# Designing a minibinder for an oyster nuclear receptor 2C2-associated protein

How does a small helical protein grip a surface where oily rings lie among charged and polar groups? That is the problem posed by this site on nuclear receptor 2C2-associated protein from Ostreidae. Built mostly from loops, it mixes phenylalanines with arginines, aspartates and amides, so a partner must cover the rings without stranding their neighbours away from water.

Target sequence: MTTCLTNKKTGLRVSSVLRRAVKEFGPKHLVDDEEDTCWNSDQGSPQWIEVDLDSVSNVEEIQIRFQGGFAGKDCCIQMTDVENVQHLIMEFYPEDVNSLQSFKLPKVTSLKKFKIIFNNSTDFFGRITIYELKIIGDPM

Starting binder, 64 residues: GRKGTKEFFKIIVQQFFDYIKDPDIKKEYHKKFVEGVEKPNLTDEELEKLIYEEKKFLREKLKN

The two are predicted to dock like this:
Amino acid sequence: MTTCLTNKKTGLRVSSVLRRAVKEFGPKHLVDDEEDTCWNSDQGSPQWIEVDLDSVSNVEEIQIRFQGGFAGKDCCIQMTDVENVQHLIMEFYPEDVNSLQSFKLPKVTSLKKFKIIFNNSTDFFGRITIYELKIIGDPM
Amino acid sequence: GRKGTKEFFKIIVQQFFDYIKDPDIKKEYHKKFVEGVEKPNLTDEELEKLIYEEKKFLREKLKN
Repeated sequence: MTTCLTNKKTGLRVSSVLRRAVKEFGPKHLVDDEEDTCWNSDQGSPQWIEVDLDSVSNVEEIQIRFQGGFAGKDCCIQMTDVENVQHLIMEFYPEDVNSLQSFKLPKVTSLKKFKIIFNNSTDFFGRITIYELKIIGDPM
Repeated sequence: GRKGTKEFFKIIVQQFFDYIKDPDIKKEYHKKFVEGVEKPNLTDEELEKLIYEEKKFLREKLKN
């Protein structure tokens, strides 16, 4: 049954948070269903999100809503499977817009813990702003 | 609106203002963006325009 695999309690870590102001700009805003809140990274490249799903799942799609001007550029997904082997899953190339963007994974076997990596940003200083992240798939 | 983005962008424009060395570019940046983002009751549409214009400004004035 395909569904959203993330919720307000999903394990999320990020590369950085602007001014380390986690309450205002931290990763919980990626999954809080509030349109006006966001994760804001600090400067530098790369930036990343690490997702630790509730259970091993078949991940089919990621959906990301950036702030235009602070979008990921030359991005990829890397995963660590249940045997702790790291795999490059895909490269993806977002548009620099505010709309929700979908990136379908070409192949998954099982995922629990993975990184979404933004190797660069449309921002001069490498900063990333994301209002919403959804991981779409089928829990076992 | 986008109150988190407004606060974030205020921080960003101040950060970049401090980065600029050329006094003419610095003065122009301050007038357009530092003052622009402080406008009372800035709408989401106005904020989007400021963000777009700031990125355009950086490309044109700093040539990368």

Every structure and outcome here is a computed prediction, untested by experiment. Each mutant is built on and compared with the working design, the best binder up to that point. Mutations are always in the binder.

1. Following Phe9Tyr + Ile11Thr + Glu48Tyr, how does predicted binding compare with the start? It is far worse. In the starting binder's helix 1, Phe9 rests on target Phe70 and Ile11 on target Leu18, Arg19 and Phe25, while Glu48 in helix 3 hydrogen-bonds to target Gln67 and Asn98. The mutant cannot be placed reliably. Added polarity in helix 1 or bulk in helix 3 could be responsible, but we cannot separate them.

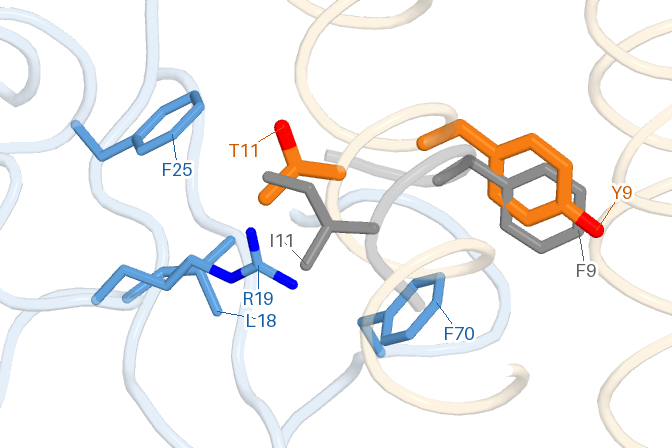
Ile11Thr and Phe9Tyr are shown with old side chains in gray, new ones in orange, and target Leu18, Arg19, Phe25 and Phe70 in blue. Each close-up shows one of several predicted models, with close polar atoms joined by dashes; a bond that most other predictions lack is treated as absent in the text.

2. Does Arg2Tyr + Phe8His + Asn64Lys favour or disfavour binding? It is predicted to disfavour it strongly, so we keep the start. There, Arg2 in the opening loop hydrogen-bonds to target Gln67 and leans on Tyr131, Phe8 in helix 1 meets target Leu18, Asn40 and Phe70, and terminal Asn64 has no lasting contact. The first two mutations seem the likelier culprits, though there is no trustworthy complex to inspect.

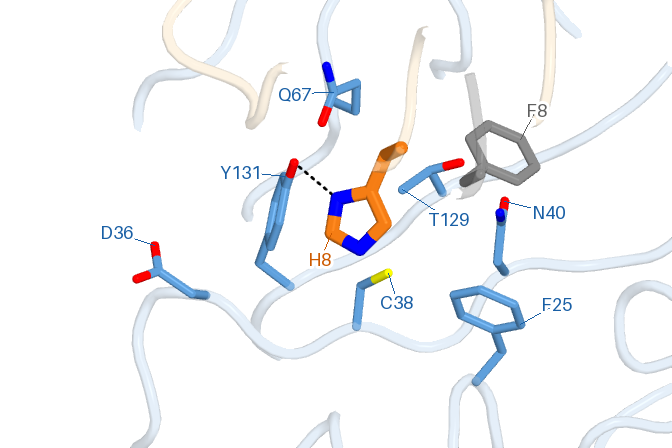
Phe8His is shown among target Phe25, Cys38, Asn40, Gln67 and Tyr131.

3. Does Phe8Ala compromise binding? No, it strengthens predicted binding, and this mutant becomes the working design. The ring lay against target Leu18, Asn40 and Phe70, whereas the methyl group touches target Phe25. Removing hydrophobic surface usually costs something, so we may infer that the ring was crowded and that alanine lets helix 1 settle more comfortably.

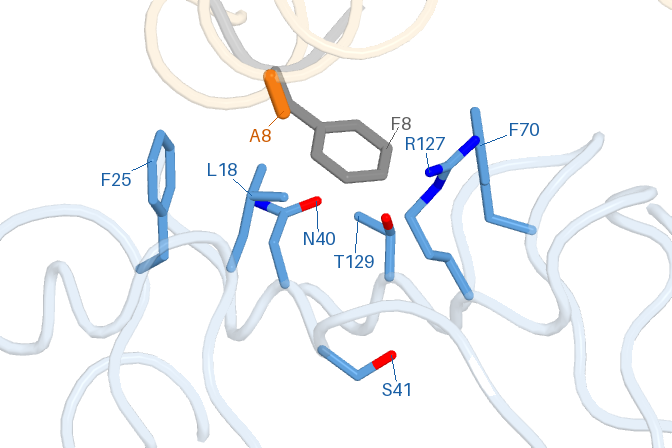
Phe8Ala is shown with target Leu18, Phe25, Asn40 and Phe70.

4. Might Lys55Asn bind more poorly? Yes, poorer binding is expected, and lysine stays. From helix 3, it lies along target Gly69 and Phe70 and forms a salt bridge with Asp123. The shorter, neutral asparagine hydrogen-bonds to the Gly69 backbone but gives up the other two partners, and binder Tyr19 leaves target Phe124. In this design, those losses apparently outweigh new contacts along helix 1.

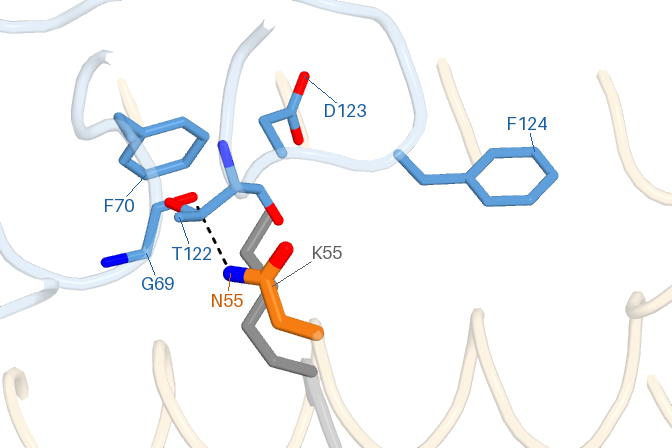
Lys55Asn is shown beside target Gly69, Phe70 and Asp123.

5. Would Ala8Trp be a stronger or a weaker candidate? Weaker, by prediction, so we retain alanine. Tryptophan reaches beyond target Phe25 to Cys38, Asn40, Gln67, Phe70 and Thr129. Yet binder Thr5, Phe9 and Phe16 lose their packing against target Gln67, Phe70 and Phe124, respectively. The large ring seems to gain its contacts at the expense of the rest of the helix.

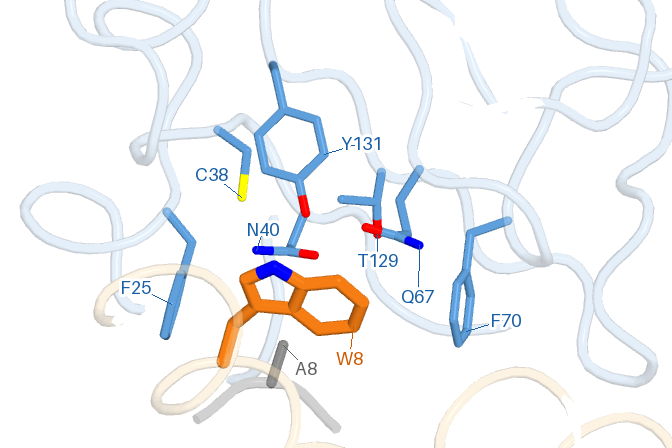
Ala8Trp is shown among target Phe25, Cys38, Asn40, Gln67, Phe70 and Thr129.

6. After Arg2Lys + Ile11Val + Lys55Gly, how does the binder compare with the working design? Its computed binding is far worse, and it finds no dependable placement. All three side chains shrink, putting at risk Arg2's hydrogen bond to target Gln67, Ile11's packing against target Leu18 and Arg19, and Lys55's salt bridge to target Asp123. Glycine may also loosen helix 3, but no single mutation can be blamed.

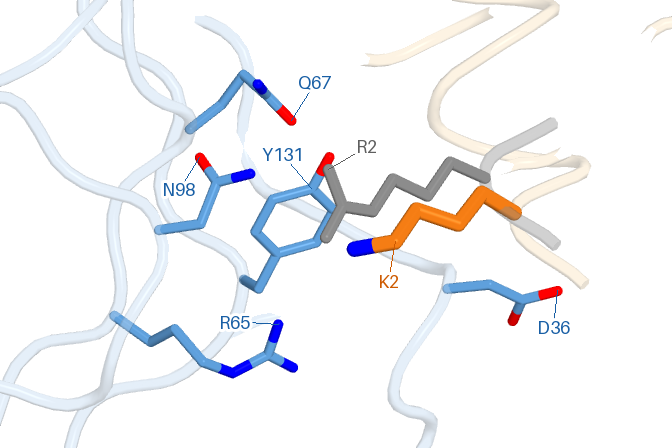
Arg2Lys is shown near target Asp36, Arg65, Gln67 and Tyr131.

7. Does Arg2Val help or hinder binding? It hinders predicted binding, and arginine remains. The short, branched valine cannot supply the hydrogen bond to target Gln67 and only grazes Asp36 and Tyr131. Binder Gly4, Glu7 and Ala8 pick up contacts, but these apparently do not make up for losing a long polar side chain.

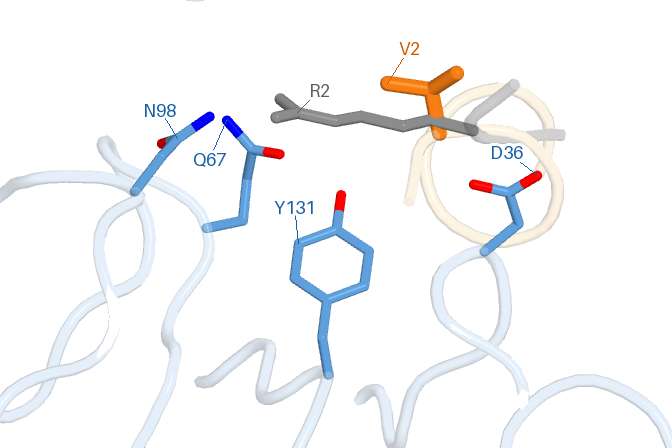
Arg2Val is shown with target Asp36, Gln67, Asn98 and Tyr131.

8. Does Phe16Asp compromise binding? No, predicted binding improves greatly, and we carry the mutation forward. Phenylalanine at this helix 1 position lay against target Phe124 and Phe125. Aspartate still touches Phe125 and adds a salt bridge to target Arg127, while binder Ala8 gains contact with target Asn40 and Ile11 with target Phe25. Pairing the arginine's charge is probably worth more here than matching ring with ring.

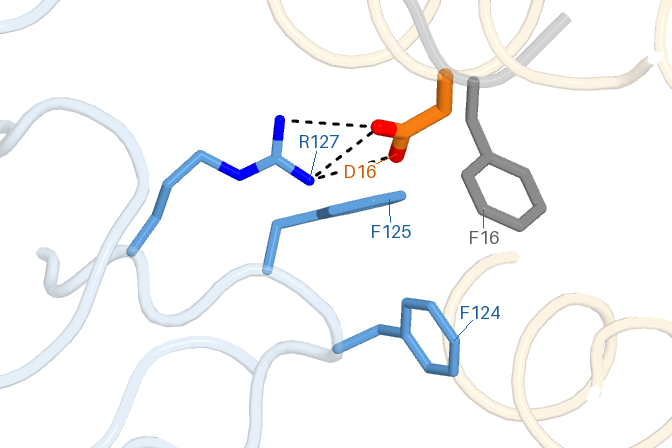
Phe16Asp is shown beside target Phe124, Phe125 and Arg127.

9. Should we expect Thr5Ala + Glu48Asp + Lys63Gly to bind more poorly? No, it is predicted to bind better, and all three mutations enter the working design. Ala5 in helix 1 still touches target Tyr131 but gives up threonine's hydrogen bond to it and the contact with Gln67. Asp48 preserves the hydrogen bonds to target Gln67 and Asn98, and position 63, near the binder's end, only brushes target Phe124 either way. Binder Lys3 gains a backbone-to-backbone hydrogen bond with target Asp36. The fit may be closer, though we cannot assign the credit.

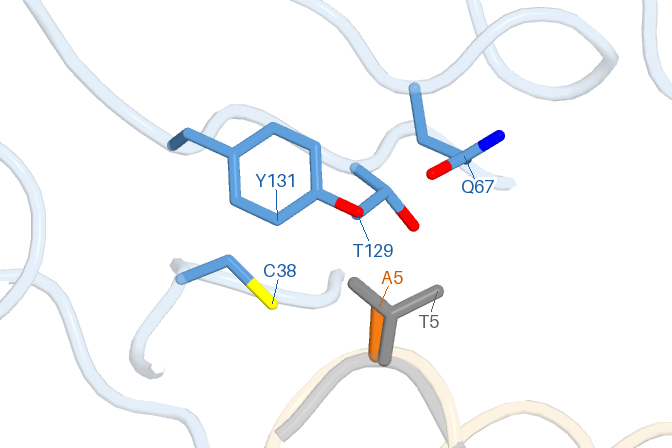
Thr5Ala is shown with target Cys38, Gln67, Thr129 and Tyr131.

10. Can we make Gln15Leu without worrying about losing binding? Yes, predicted binding holds steady, though a tie leaves the working design unchanged. Glutamine in helix 1 hydrogen-bonds to target Arg127, whereas leucine merely skims that residue and Leu18. The bond may be dispensable because binder Asp16 already engages the same arginine.

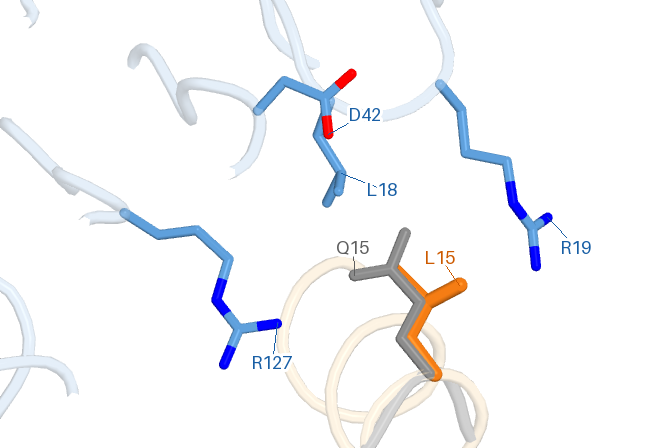
Gln15Leu is shown near target Leu18, Arg19, Asp42 and Arg127.

11. Would Tyr19Lys make a stronger or a weaker binder? Neither, as it is modelled to be about equivalent. Both side chains reach from helix 1 to target Phe125. Lysine adds a hydrogen bond to target Gln43 but brings its positive charge near Arg127, and the two effects may cancel.

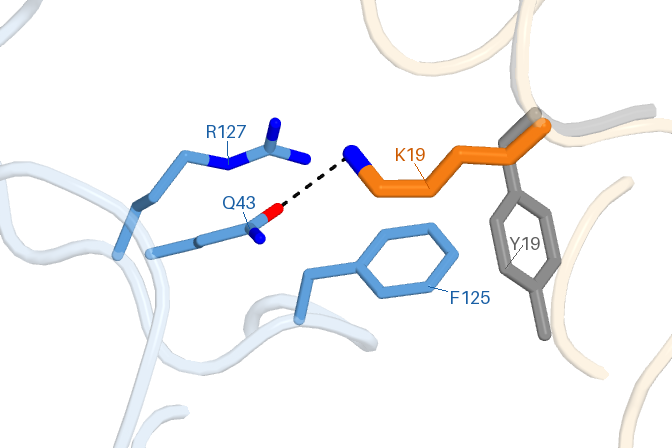
Tyr19Lys is shown with target Gln43, Phe125 and Arg127.

12. Following Phe9Val, how does the binder compare with the working design? It is predicted to bind comparably. Valine scarcely reaches target Phe70, on which the ring rested, and binder Leu58 loses contact with target Phe124, while Lys3 gains packing against target Asp36. The ring at position 9 seems to contribute less than its size suggests.

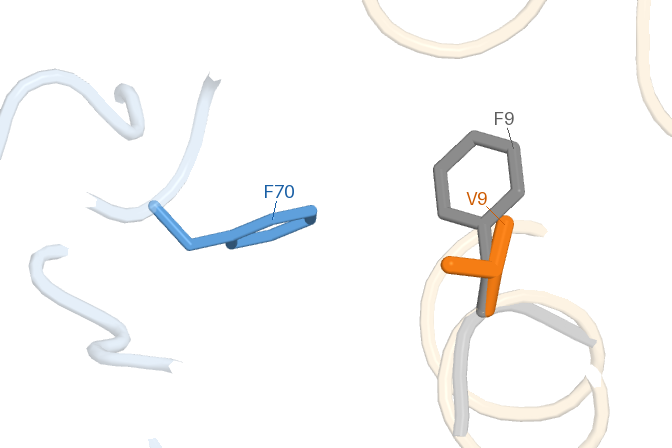
Phe9Val is shown beside target Phe70.

13. Does Lys3Glu favour or disfavour binding? The prediction is that it does neither. At the start of helix 1, the backbone hydrogen bond to target Asp36 gives way to a glancing contact. Even a charge reversal near this aspartate is tolerated, suggesting that neither the bond nor the positive charge is essential.

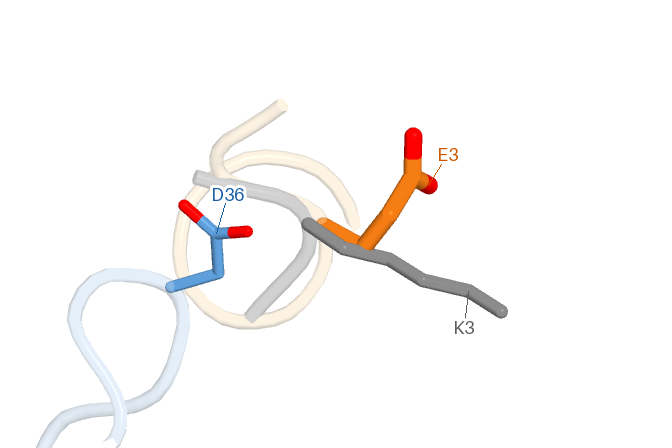
Lys3Glu is shown next to target Asp36.

14. Does Ala5Ile compromise binding? No, computed binding is intact. Isoleucine keeps the contact with target Tyr131 and extends to Gln67, while binder Lys3 loses its backbone bond to target Asp36. This looks like an even trade, and it cautions us against crediting the ninth mutant's gain simply to a smaller residue 5.

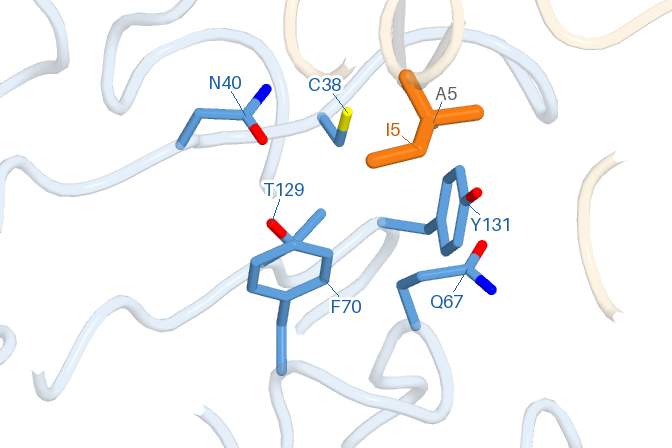
Ala5Ile is shown among target Cys38, Asn40, Gln67 and Tyr131.

15. Might Leu62Lys bind more poorly? No, similar binding is expected. Leucine, late in helix 3, rests on target Phe124, which lysine hardly touches. Binder Leu58 also leaves that ring, and contacts shift around the binder's first residues. Covering Phe124 therefore appears to matter little.

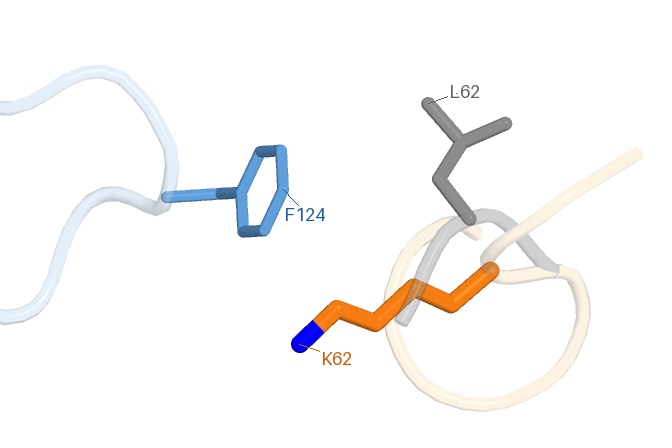
Leu62Lys is shown beside target Phe124.

16. Can we introduce Lys55Asn into the present working design without losing binding? Yes, this time predicted binding holds, although lysine stays. The salt bridge to target Asp123 goes, but asparagine hydrogen-bonds to the backbone of target Thr122 and Phe124, and binder Ile51 and Tyr52 settle against target Gly69. Lysine has also sat near target Arg127 since Phe16Asp, so relief of that repulsion may help explain why a once costly mutation is now neutral.

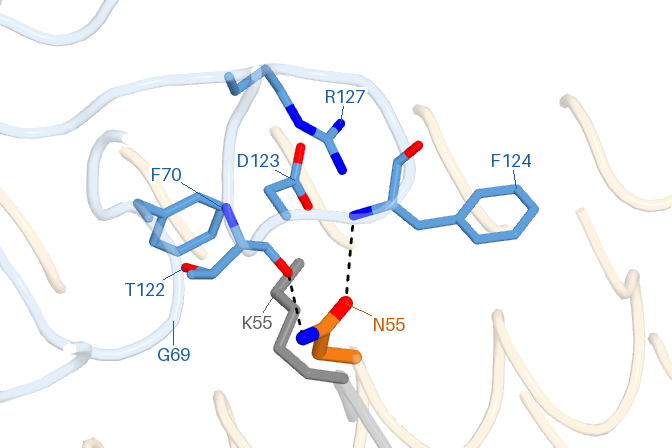
Lys55Asn is shown with target Gly69, Thr122, Asp123, Phe124 and Arg127.

17. Is Phe9Tyr + Gln15Asp + Tyr19Phe a stronger or a weaker candidate? Neither, according to the prediction. The rings at binder positions 9 and 19 still meet target Phe70 and Phe125, respectively. Position 15 exchanges its hydrogen bond to target Arg127 for a salt bridge with Arg19, while binder Ile12, Lys55 and Leu62 each shed some packing. Gains and losses may offset one another.

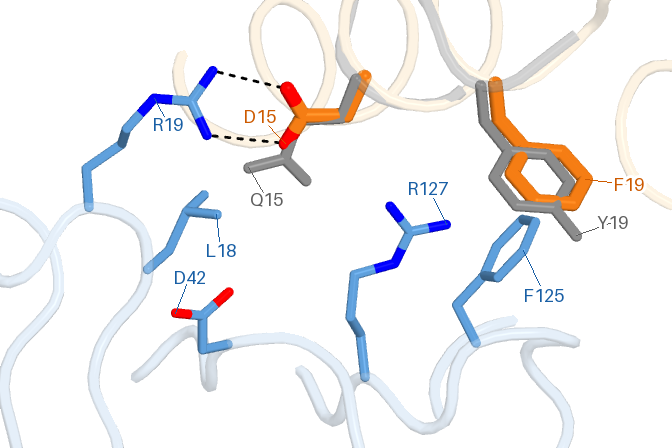
Gln15Asp and Tyr19Phe are shown near target Arg19, Phe125 and Arg127.

18. With Tyr19Phe alone, how does binding compare with the working design? It is computed to be much the same. The ring lies against target Phe125 with or without its hydroxyl. Since lysine also served, this position seems to accept quite different side chains that can reach Phe125.

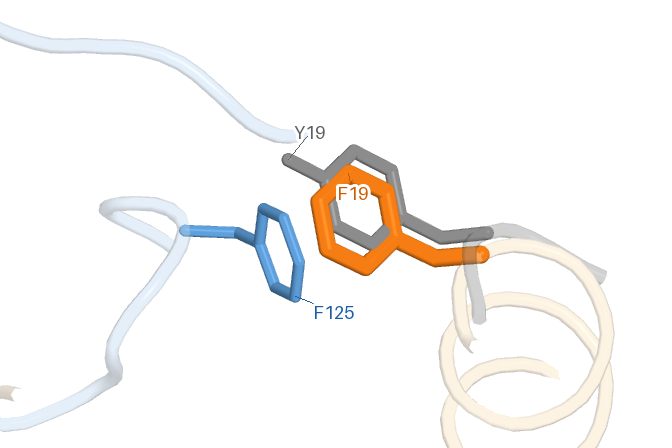
Tyr19Phe is shown beside target Phe125.

19. Does Lys55Ile favour or disfavour binding? It is predicted to do neither, and we keep lysine. Isoleucine preserves the packing against target Gly69, Phe70 and Asp123, while removing both the attraction to Asp123 and the repulsion from Arg127, which plausibly balance. As in the sixteenth mutant, binder Arg2 loses its contacts with target Gln67 and Tyr131 at no net cost.

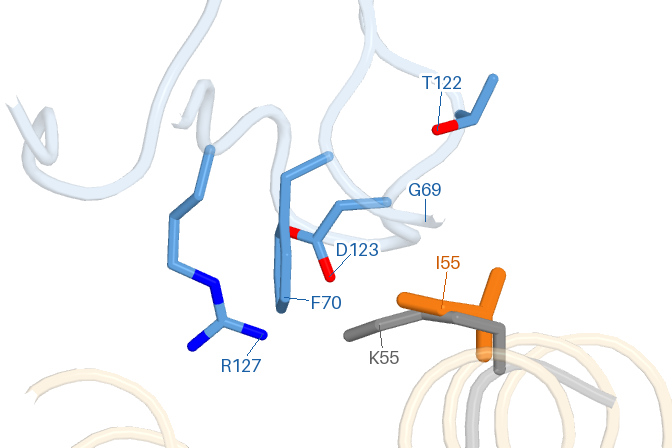
Lys55Ile is shown with target Gly69, Phe70, Asp123 and Arg127.

The best design overall is the ninth mutant, which carries Thr5Ala + Phe8Ala + Phe16Asp + Glu48Asp + Lys63Gly. Its interface is modelled with confidence, and it is predicted to bind far better than the start.

Final sequence: GRKGAKEAFKIIVQQDFDYIKDPDIKKEYHKKFVEGVEKPNLTDEELDKLIYEEKKFLREKLGN

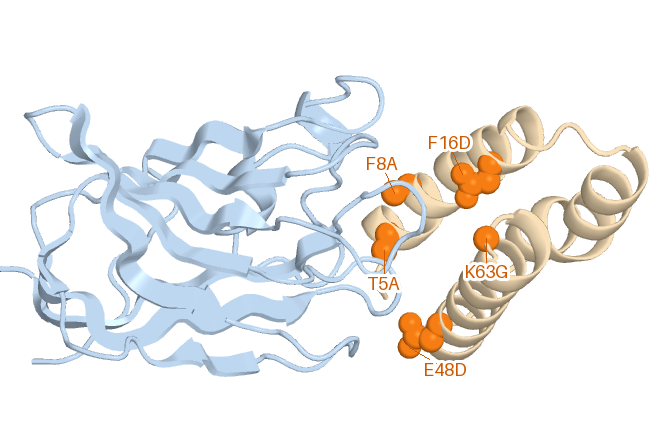
The final complex is shown with the target in pale blue, the binder in pale orange, and side chains that differ from the start as orange spheres.

So what does this target want from a binder? The predictions most clearly favour two features of helix 1: a small residue at position 8, facing target Phe25 and Asn40, and aspartate at 16, paired with target Arg127. Between them, binder Ile11 and Ile12 cover the hydrophobic patch of target Leu18, Phe25 and Phe70, and from helix 3 an acid at 48 hydrogen-bonds to target Gln67 and Asn98, though none of these three positions is varied alone. Arginine is preferred to valine at binder position 2. Lysine suits 55, where asparagine and isoleucine do about as well in the final design.

Binder positions 3, 5, 9, 15, 19 and 62 tolerate the single replacements tried. The predictions argue against large rings at 8, against phenylalanine in place of the acid at 16, and against shortening 2, 11 and 55 together. On this mixed surface, they favour a comfortable fit and a well-placed charge over extra hydrophobic bulk.